The target is an HTH DNA-binding protein.

Target sequence: MAGVRLKSHARIVITAVMEQEGWSQARVAANARCSKAFVGHLISGRRDSCTPELAARIARSLGVSPRVLFAASVSSDR

Starting nanobody (VHH) sequence: QLQLVESGGGLVQPGGSLRLSCEASGFTVSTYDIGWYRQAPGKQRELVAYIIRRGVIAYADSVKGRFTISRDNAKNTVYLQMNSLRPEDTAIYYCAKHEPYSLGPADDYWGKGTPVTVSS

Backbone model:
């Protein structure tokens, strides 16, 4: 099953959007319907992949194109 | 015909300034996320600055406070003002248009690049 991976620069974009909008990790997670811990793991670098559906929800929560943040993975377990 | 043309690069001493331009044709810059990237010899291409289509701006940590991205919609151009330049800023600078709604392999469009050299 194909997944998506964060681009190498995506964390810079995520952090900038959250800072400029005043959005917490908890708010982003709530709008994306995922855990706050998952958002924290993406930002910290502990996690770099997810399902395409979650990627789309995270990008929508941040108000950015999914392509700014994610690229298709060659192979993925999740 | 879609084009991105970078200009404004050159040779400058440390501490100097340059302003890069990325002039677009064939599409409207305000409807896409636009980024400036750079690639030094032997290194991977890295992000410098983004302006996303709704106007939020992001910078790489290495350039915050020194570089400013801006967009002039009337001229269909994105700028990168580079101040307090350092030798480690030496690279070819590219602008790129990022597709707003697709995760497929197609595709970002890249300009040809403009070289910047910071050296005494």
């Amino acid at each position: 099953m194909a997944g998506v991976r964060l681009k190498s620069h995506a964390r810079i974009v995520i952090t900038a959007v959250m800072e400029q909008e005043g959005w917490s990790q908890a708010r982003v997670a709530a709008n994306a319907r995922c855990s706050k811990a998952f958002v924290g793991h993406l930002i910290s670098g502990r996690r770099d992949s997810c399902t395409p559906e979650l990627a789309a929800r995270i990008a929508r929560s941040l108000g950015v194109s999914p392509r700014v943040l994610f690229a298709a993975s060659v192979s993925s377990d999740r | 015909q879609l084009q991105l043309v970078e200009s404004g690069g050159g040779l400058v001493q440390p501490g100097g300034s340059l302003r890069l331009s990325c002039e677009a044709s064939g599409f409207t810059v305000s409807t896409y996320d636009i980024g400036w990237y750079r690639q030094a010899p032997g290194k991977q291409r890295e992000l410098v600055a983004y302006i996303i289509r709704r106007g939020v701006i992001a910078y790489a940590d290495s350039v915050k406070g020194r570089f400013t991205i801006s967009r002039d919609n009337a001229k269909n151009t994105v700028y990168l003002q580079m101040n307090s330049l350092r030798p480690e800023d030496t690279a070819i600078y590219y602008c790129a248009k990022h597709e707003p709604y697709s995760l497929g392999p197609a595709d970002d469009y890249w300009g040809k690049g403009t070289p910047v050299t910071v050296s005494s």

All structures and binding outcomes described here are computed predictions, not measurements.

## Variant 1: I52T

The starting nanobody is the first template, the design that a variant must beat. In its CDR2, I52 rests against V64 in a target loop. With I52T, the variant comes out ahead in the prediction and becomes the template. Threonine only grazes target G63 and V64, so added packing is not the explanation. A smaller, more polar side chain may sit more comfortably beside the loop backbone.

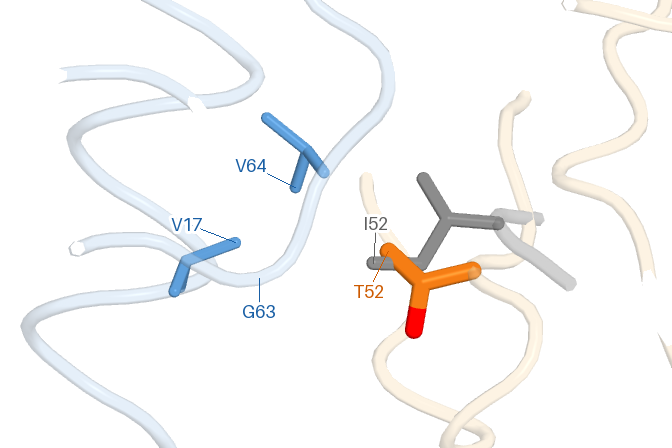
I52T near target V17, G63 and V64, with the old side chain gray, the new one orange and target residues blue. Only one of the repeated predictions is pictured each time, with dashes for its possible hydrogen bonds; a bond that most other predictions lack is treated as absent in the text.

## Variant 2: Y101I

Y101I removes a CDR3 aromatic ring that lightly touches target P66. The prediction puts this variant behind, and tyrosine stays. No reliable pose emerges for the complex. So faint a contact hardly explains the loss, though a β-branched residue might alter the shape of CDR3.

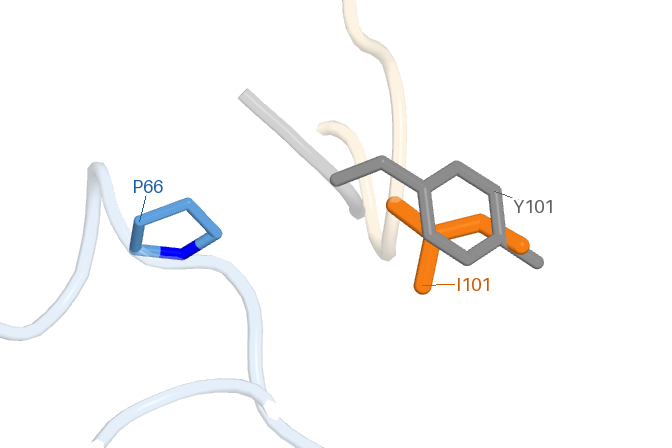
Y101I beside target P66.

## Variant 3: V56I

V56 in CDR2 lies against V17, Q20 and E21 on a target helix, and V56I enlarges it by one carbon. The variant comes out level with the template, which is retained. Isoleucine meets the same residues, suggesting that valine already supplies the useful packing.

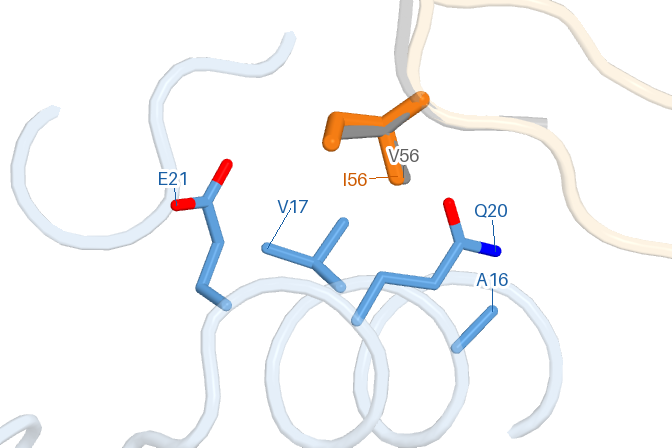
V56I with target A16, V17, Q20 and E21.

## Variant 4: A106R

A106R puts a long, positive side chain on a CDR3 residue whose backbone hydrogen-bonds to target R67. The prediction is essentially unchanged, and the replacement is not kept. Arginine makes the same bond, which probably depends little on the side chain because it uses the main chain.

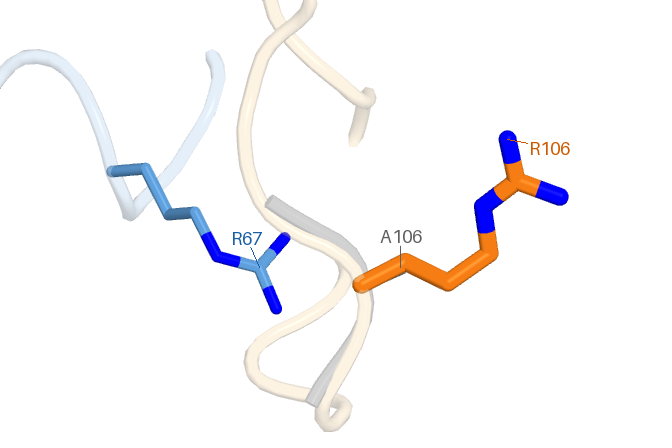
A106R beside target R67.

## Variant 5: H98T

H98 in CDR3 makes only glancing contact with target S65. The replacement H98T falls far behind in the prediction and is dropped. The variant cannot be placed on the target with confidence. The histidine ring may fill space or support CDR3 in a way that the short, branched threonine cannot.

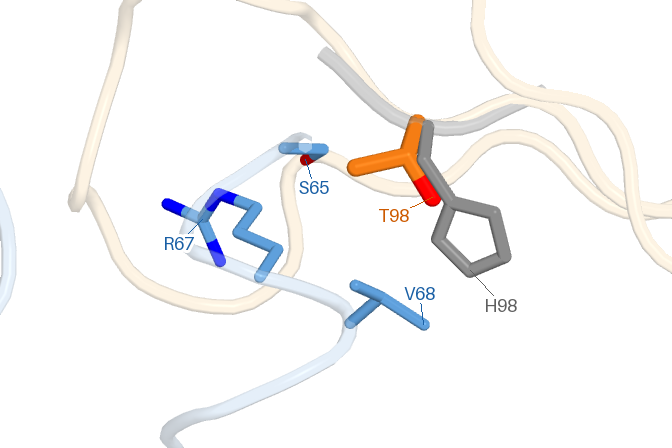
H98T laid onto the template's pose, with target S65, R67 and V68.

## Variant 6: P105G

P105G exchanges a rigid CDR3 proline, which brushes target R67, for flexible glycine. Neither design pulls ahead in the prediction, so proline remains. Glycine touches R67 just as lightly, and the ring's restraint seems dispensable in this template.

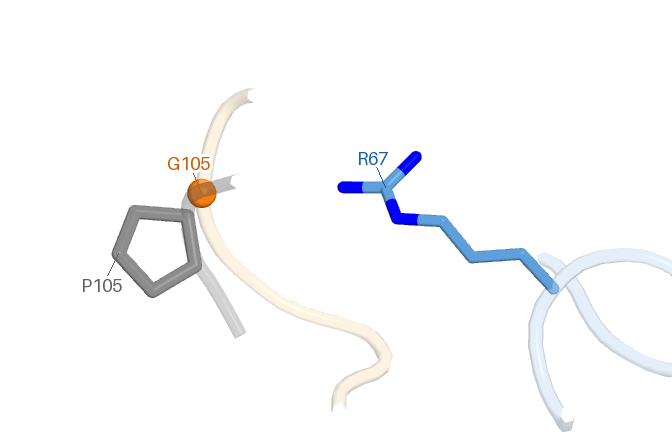
P105G beside target R67.

## Variant 7: D33Y

D33 in CDR1 lies against target S65 and hydrogen-bonds to its backbone. D33Y comes out behind in the prediction, leaving the template as it is. The new pose is uncertain. A compact carboxylate is well suited to accepting a bond from a backbone amide, and bulky tyrosine probably cannot reproduce that geometry.

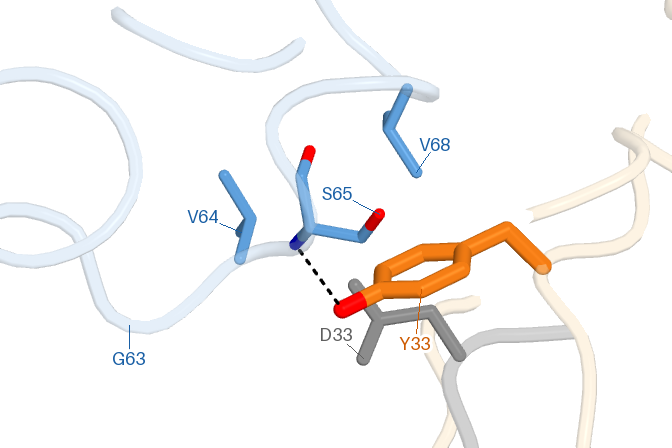
D33Y with target G63, V64, S65 and V68.

## Variant 8: V56H

V56H brings a polar ring to the CDR2 site that contacts target V17, Q20 and E21. The predicted result is about even, and valine stays. Histidine keeps those contacts and adds a hydrogen bond to E21, while binder D33 gains contact with target V64. The bond may only repay the cost of stripping water from the polar groups.

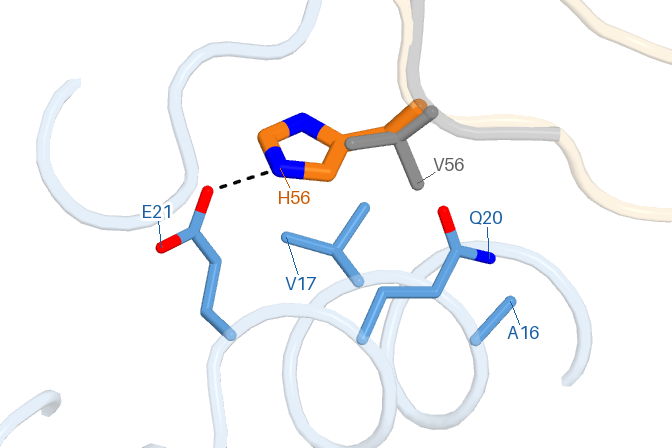
V56H with target A16, V17, Q20 and E21.

## Variant 9: G104N

G104N adds an amide side chain to a CDR3 glycine whose backbone hydrogen-bonds to target R67. This variant comes out far ahead in the prediction and becomes the template. Asparagine loses the bond and scarcely meets R67, but binder H98 and P105 now pack against that arginine. Binder Y50 loses contact with target V13. The gain plausibly comes from CDR3 settling differently around R67.

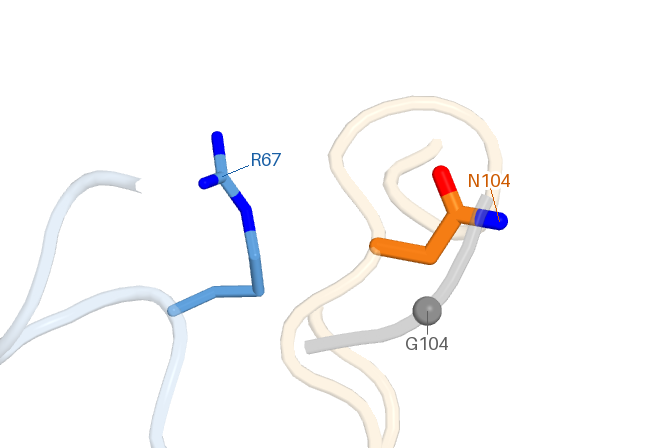
G104N beside target R67.

## Variant 10: P100G

P100 in CDR3 skims target V64, S65 and P66. With P100G, the design slips behind in the prediction, so proline is retained. Glycine lightly touches target S65, P66 and R67, and binder H98, E99 and Y101 gain contacts. However, binder D33 loses its hold on target S65, and binder R53 its bond to target G63. Proline may maintain a loop shape that suits the wider interface.

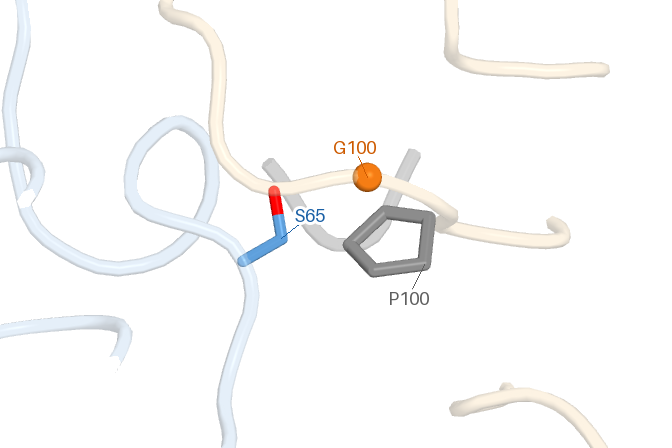
P100G beside target S65.

## Variant 11: D108E

D108E lengthens a CDR3 acid that packs against target R67 and forms a salt bridge with it. Variant and template finish level in the prediction, and aspartate stays. Glutamate preserves both interactions, although binder D33, R53 and H98 give up contacts. Either acid appears able to serve R67.

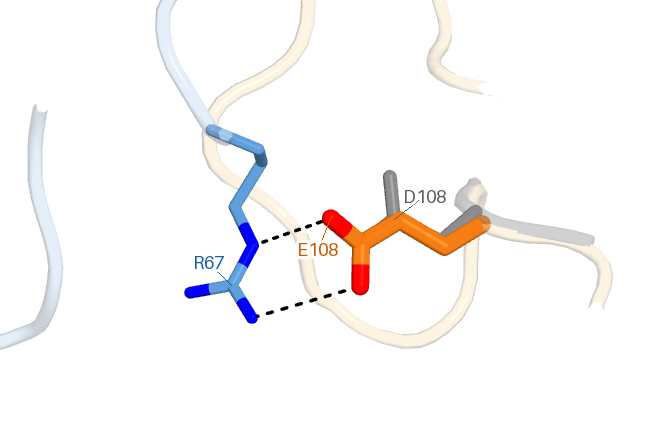
D108E beside target R67.

## Variant 12: R53S

R53 in CDR2 hydrogen-bonds to the backbone of target G63. Shortening it through R53S makes no clear difference to the prediction, and the template stands. Serine has no consistent target contact, while binder L103 picks up target V4. The lost bond is presumably either worth little or offset by that packing.

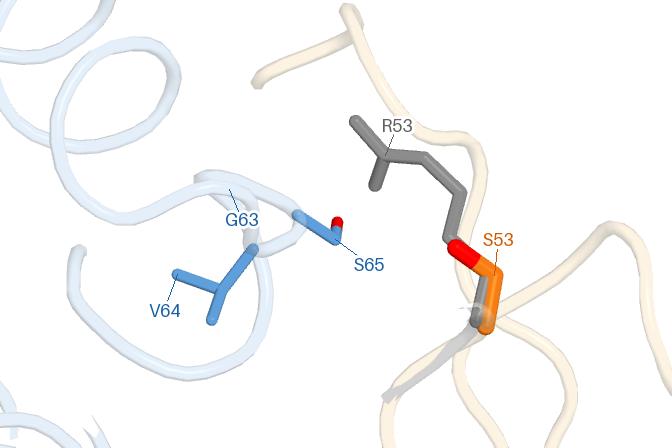
R53S with target G63, V64 and S65.

## Variant 13: A58D

A58D introduces a charge where a CDR2 alanine nestles against I12 and V13 of a target helix. The prediction places it far behind, and alanine is kept. No dependable pose results. A carboxylate pressed against these hydrocarbon side chains would likely lose its water without gaining a partner, and its extra size may crowd the helix.

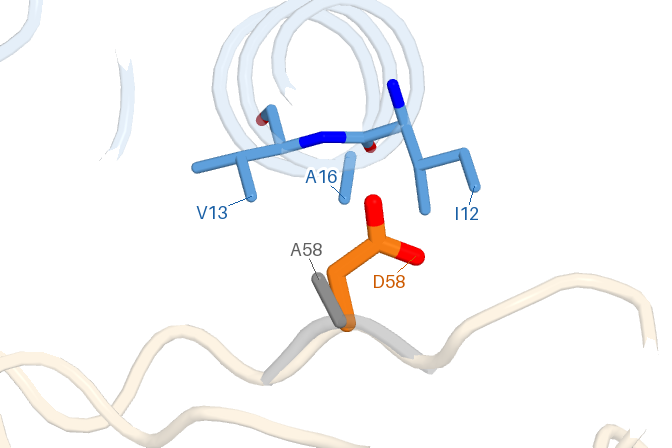
A58D laid onto the template's pose, with target I12, V13 and A16.

## Variant 14: H98Y

In the current template, H98 of CDR3 leans on target R67. H98Y moves ahead in the prediction and is carried forward. Tyrosine spans target S65, R67 and V68, and binder P105 gains contact with target D77. Taken with the threonine result, this suggests that the site rewards a ring large enough to cover the surface.

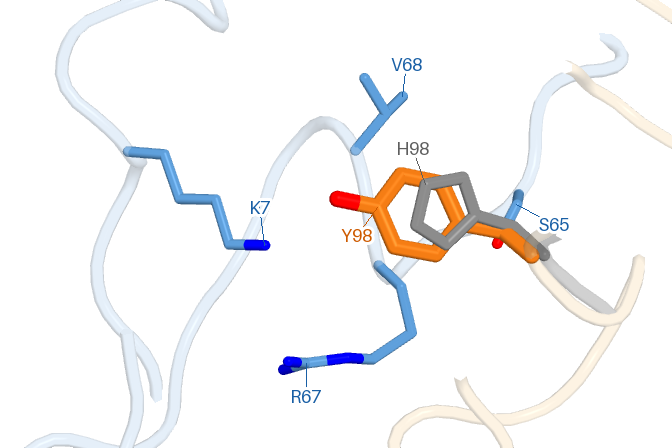
H98Y with target K7, S65, R67 and V68.

## Variant 15: D108I

D108I puts a hydrocarbon in place of the CDR3 acid paired with target R67. The variant trails the template in the prediction and is set aside. Isoleucine still touches R67, but the salt bridge is gone, and binder P105 loses contact with target R67 and D77. Since glutamate is tolerated, negative charge is probably what matters here.

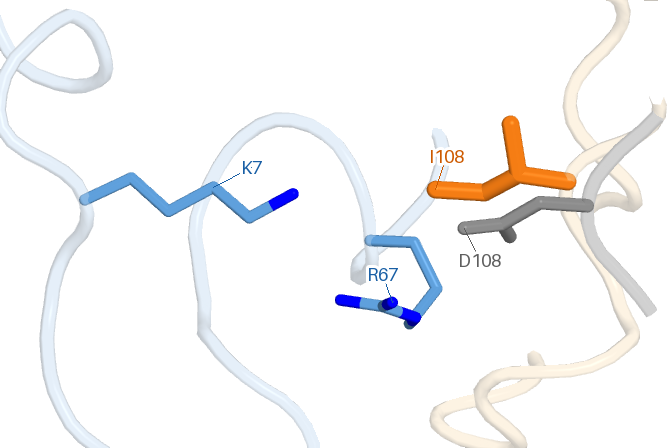
D108I with target K7 and R67.

## Variant 16: I57L

I57 in CDR2 hydrogen-bonds through its backbone to target Q20. I57L comes out even in the prediction and is not adopted. Leucine keeps the bond, which seems indifferent to where the side chain branches.

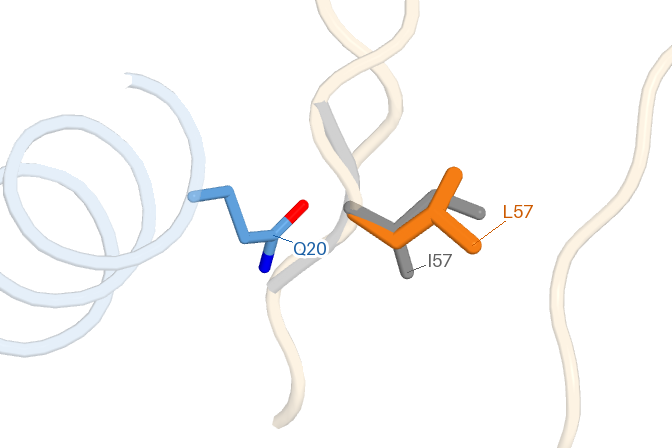
I57L beside target Q20.

## What the predictions favor

The best design carries I52T/H98Y/G104N and comes out far ahead of the start in the prediction, with a confidently modelled interface.

Final sequence: QLQLVESGGGLVQPGGSLRLSCEASGFTVSTYDIGWYRQAPGKQRELVAYITRRGVIAYADSVKGRFTISRDNAKNTVYLQMNSLRPEDTAIYYCAKYEPYSLNPADDYWGKGTPVTVSS

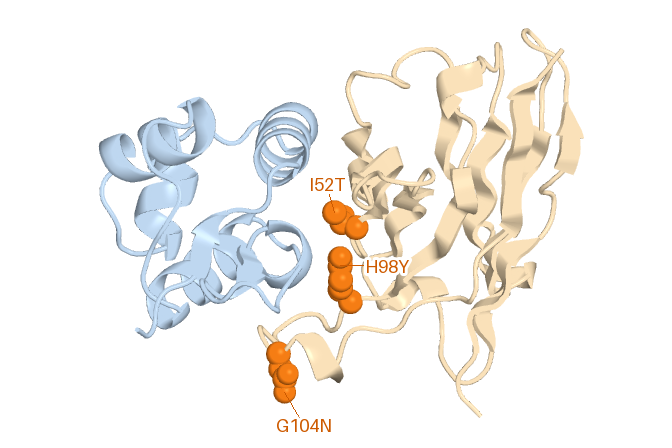
The whole final complex, with the target pale blue, the binder pale orange and the side chains of I52T/H98Y/G104N as orange spheres.

The predictions favor a binder that gathers CDR3 around target S65 to V68, especially R67. This calls for a large aromatic ring at binder position 98 and an acid at 108, with D33 of CDR1 and the backbone of E99 bonding to target S65. Asparagine at 104, proline at 100 and tyrosine at 101 are preferred to the alternatives tried, perhaps because they shape the loop.

In CDR2, the predictions favor a small, nonpolar residue at 58, facing target V13, and threonine over isoleucine at 52. Position 56 covers target V17, Q20 and E21 about equally well as valine, isoleucine or histidine. Binder R54 pairs with target E21, while binder Y50 and framework L47 meet target V68 and H9, respectively, though no variant tests these contacts.

The replacements to avoid are aspartate at 58 and threonine at 98 above all, followed by a bulky ring at 33, glycine at 100, isoleucine at 101 and a hydrocarbon at 108.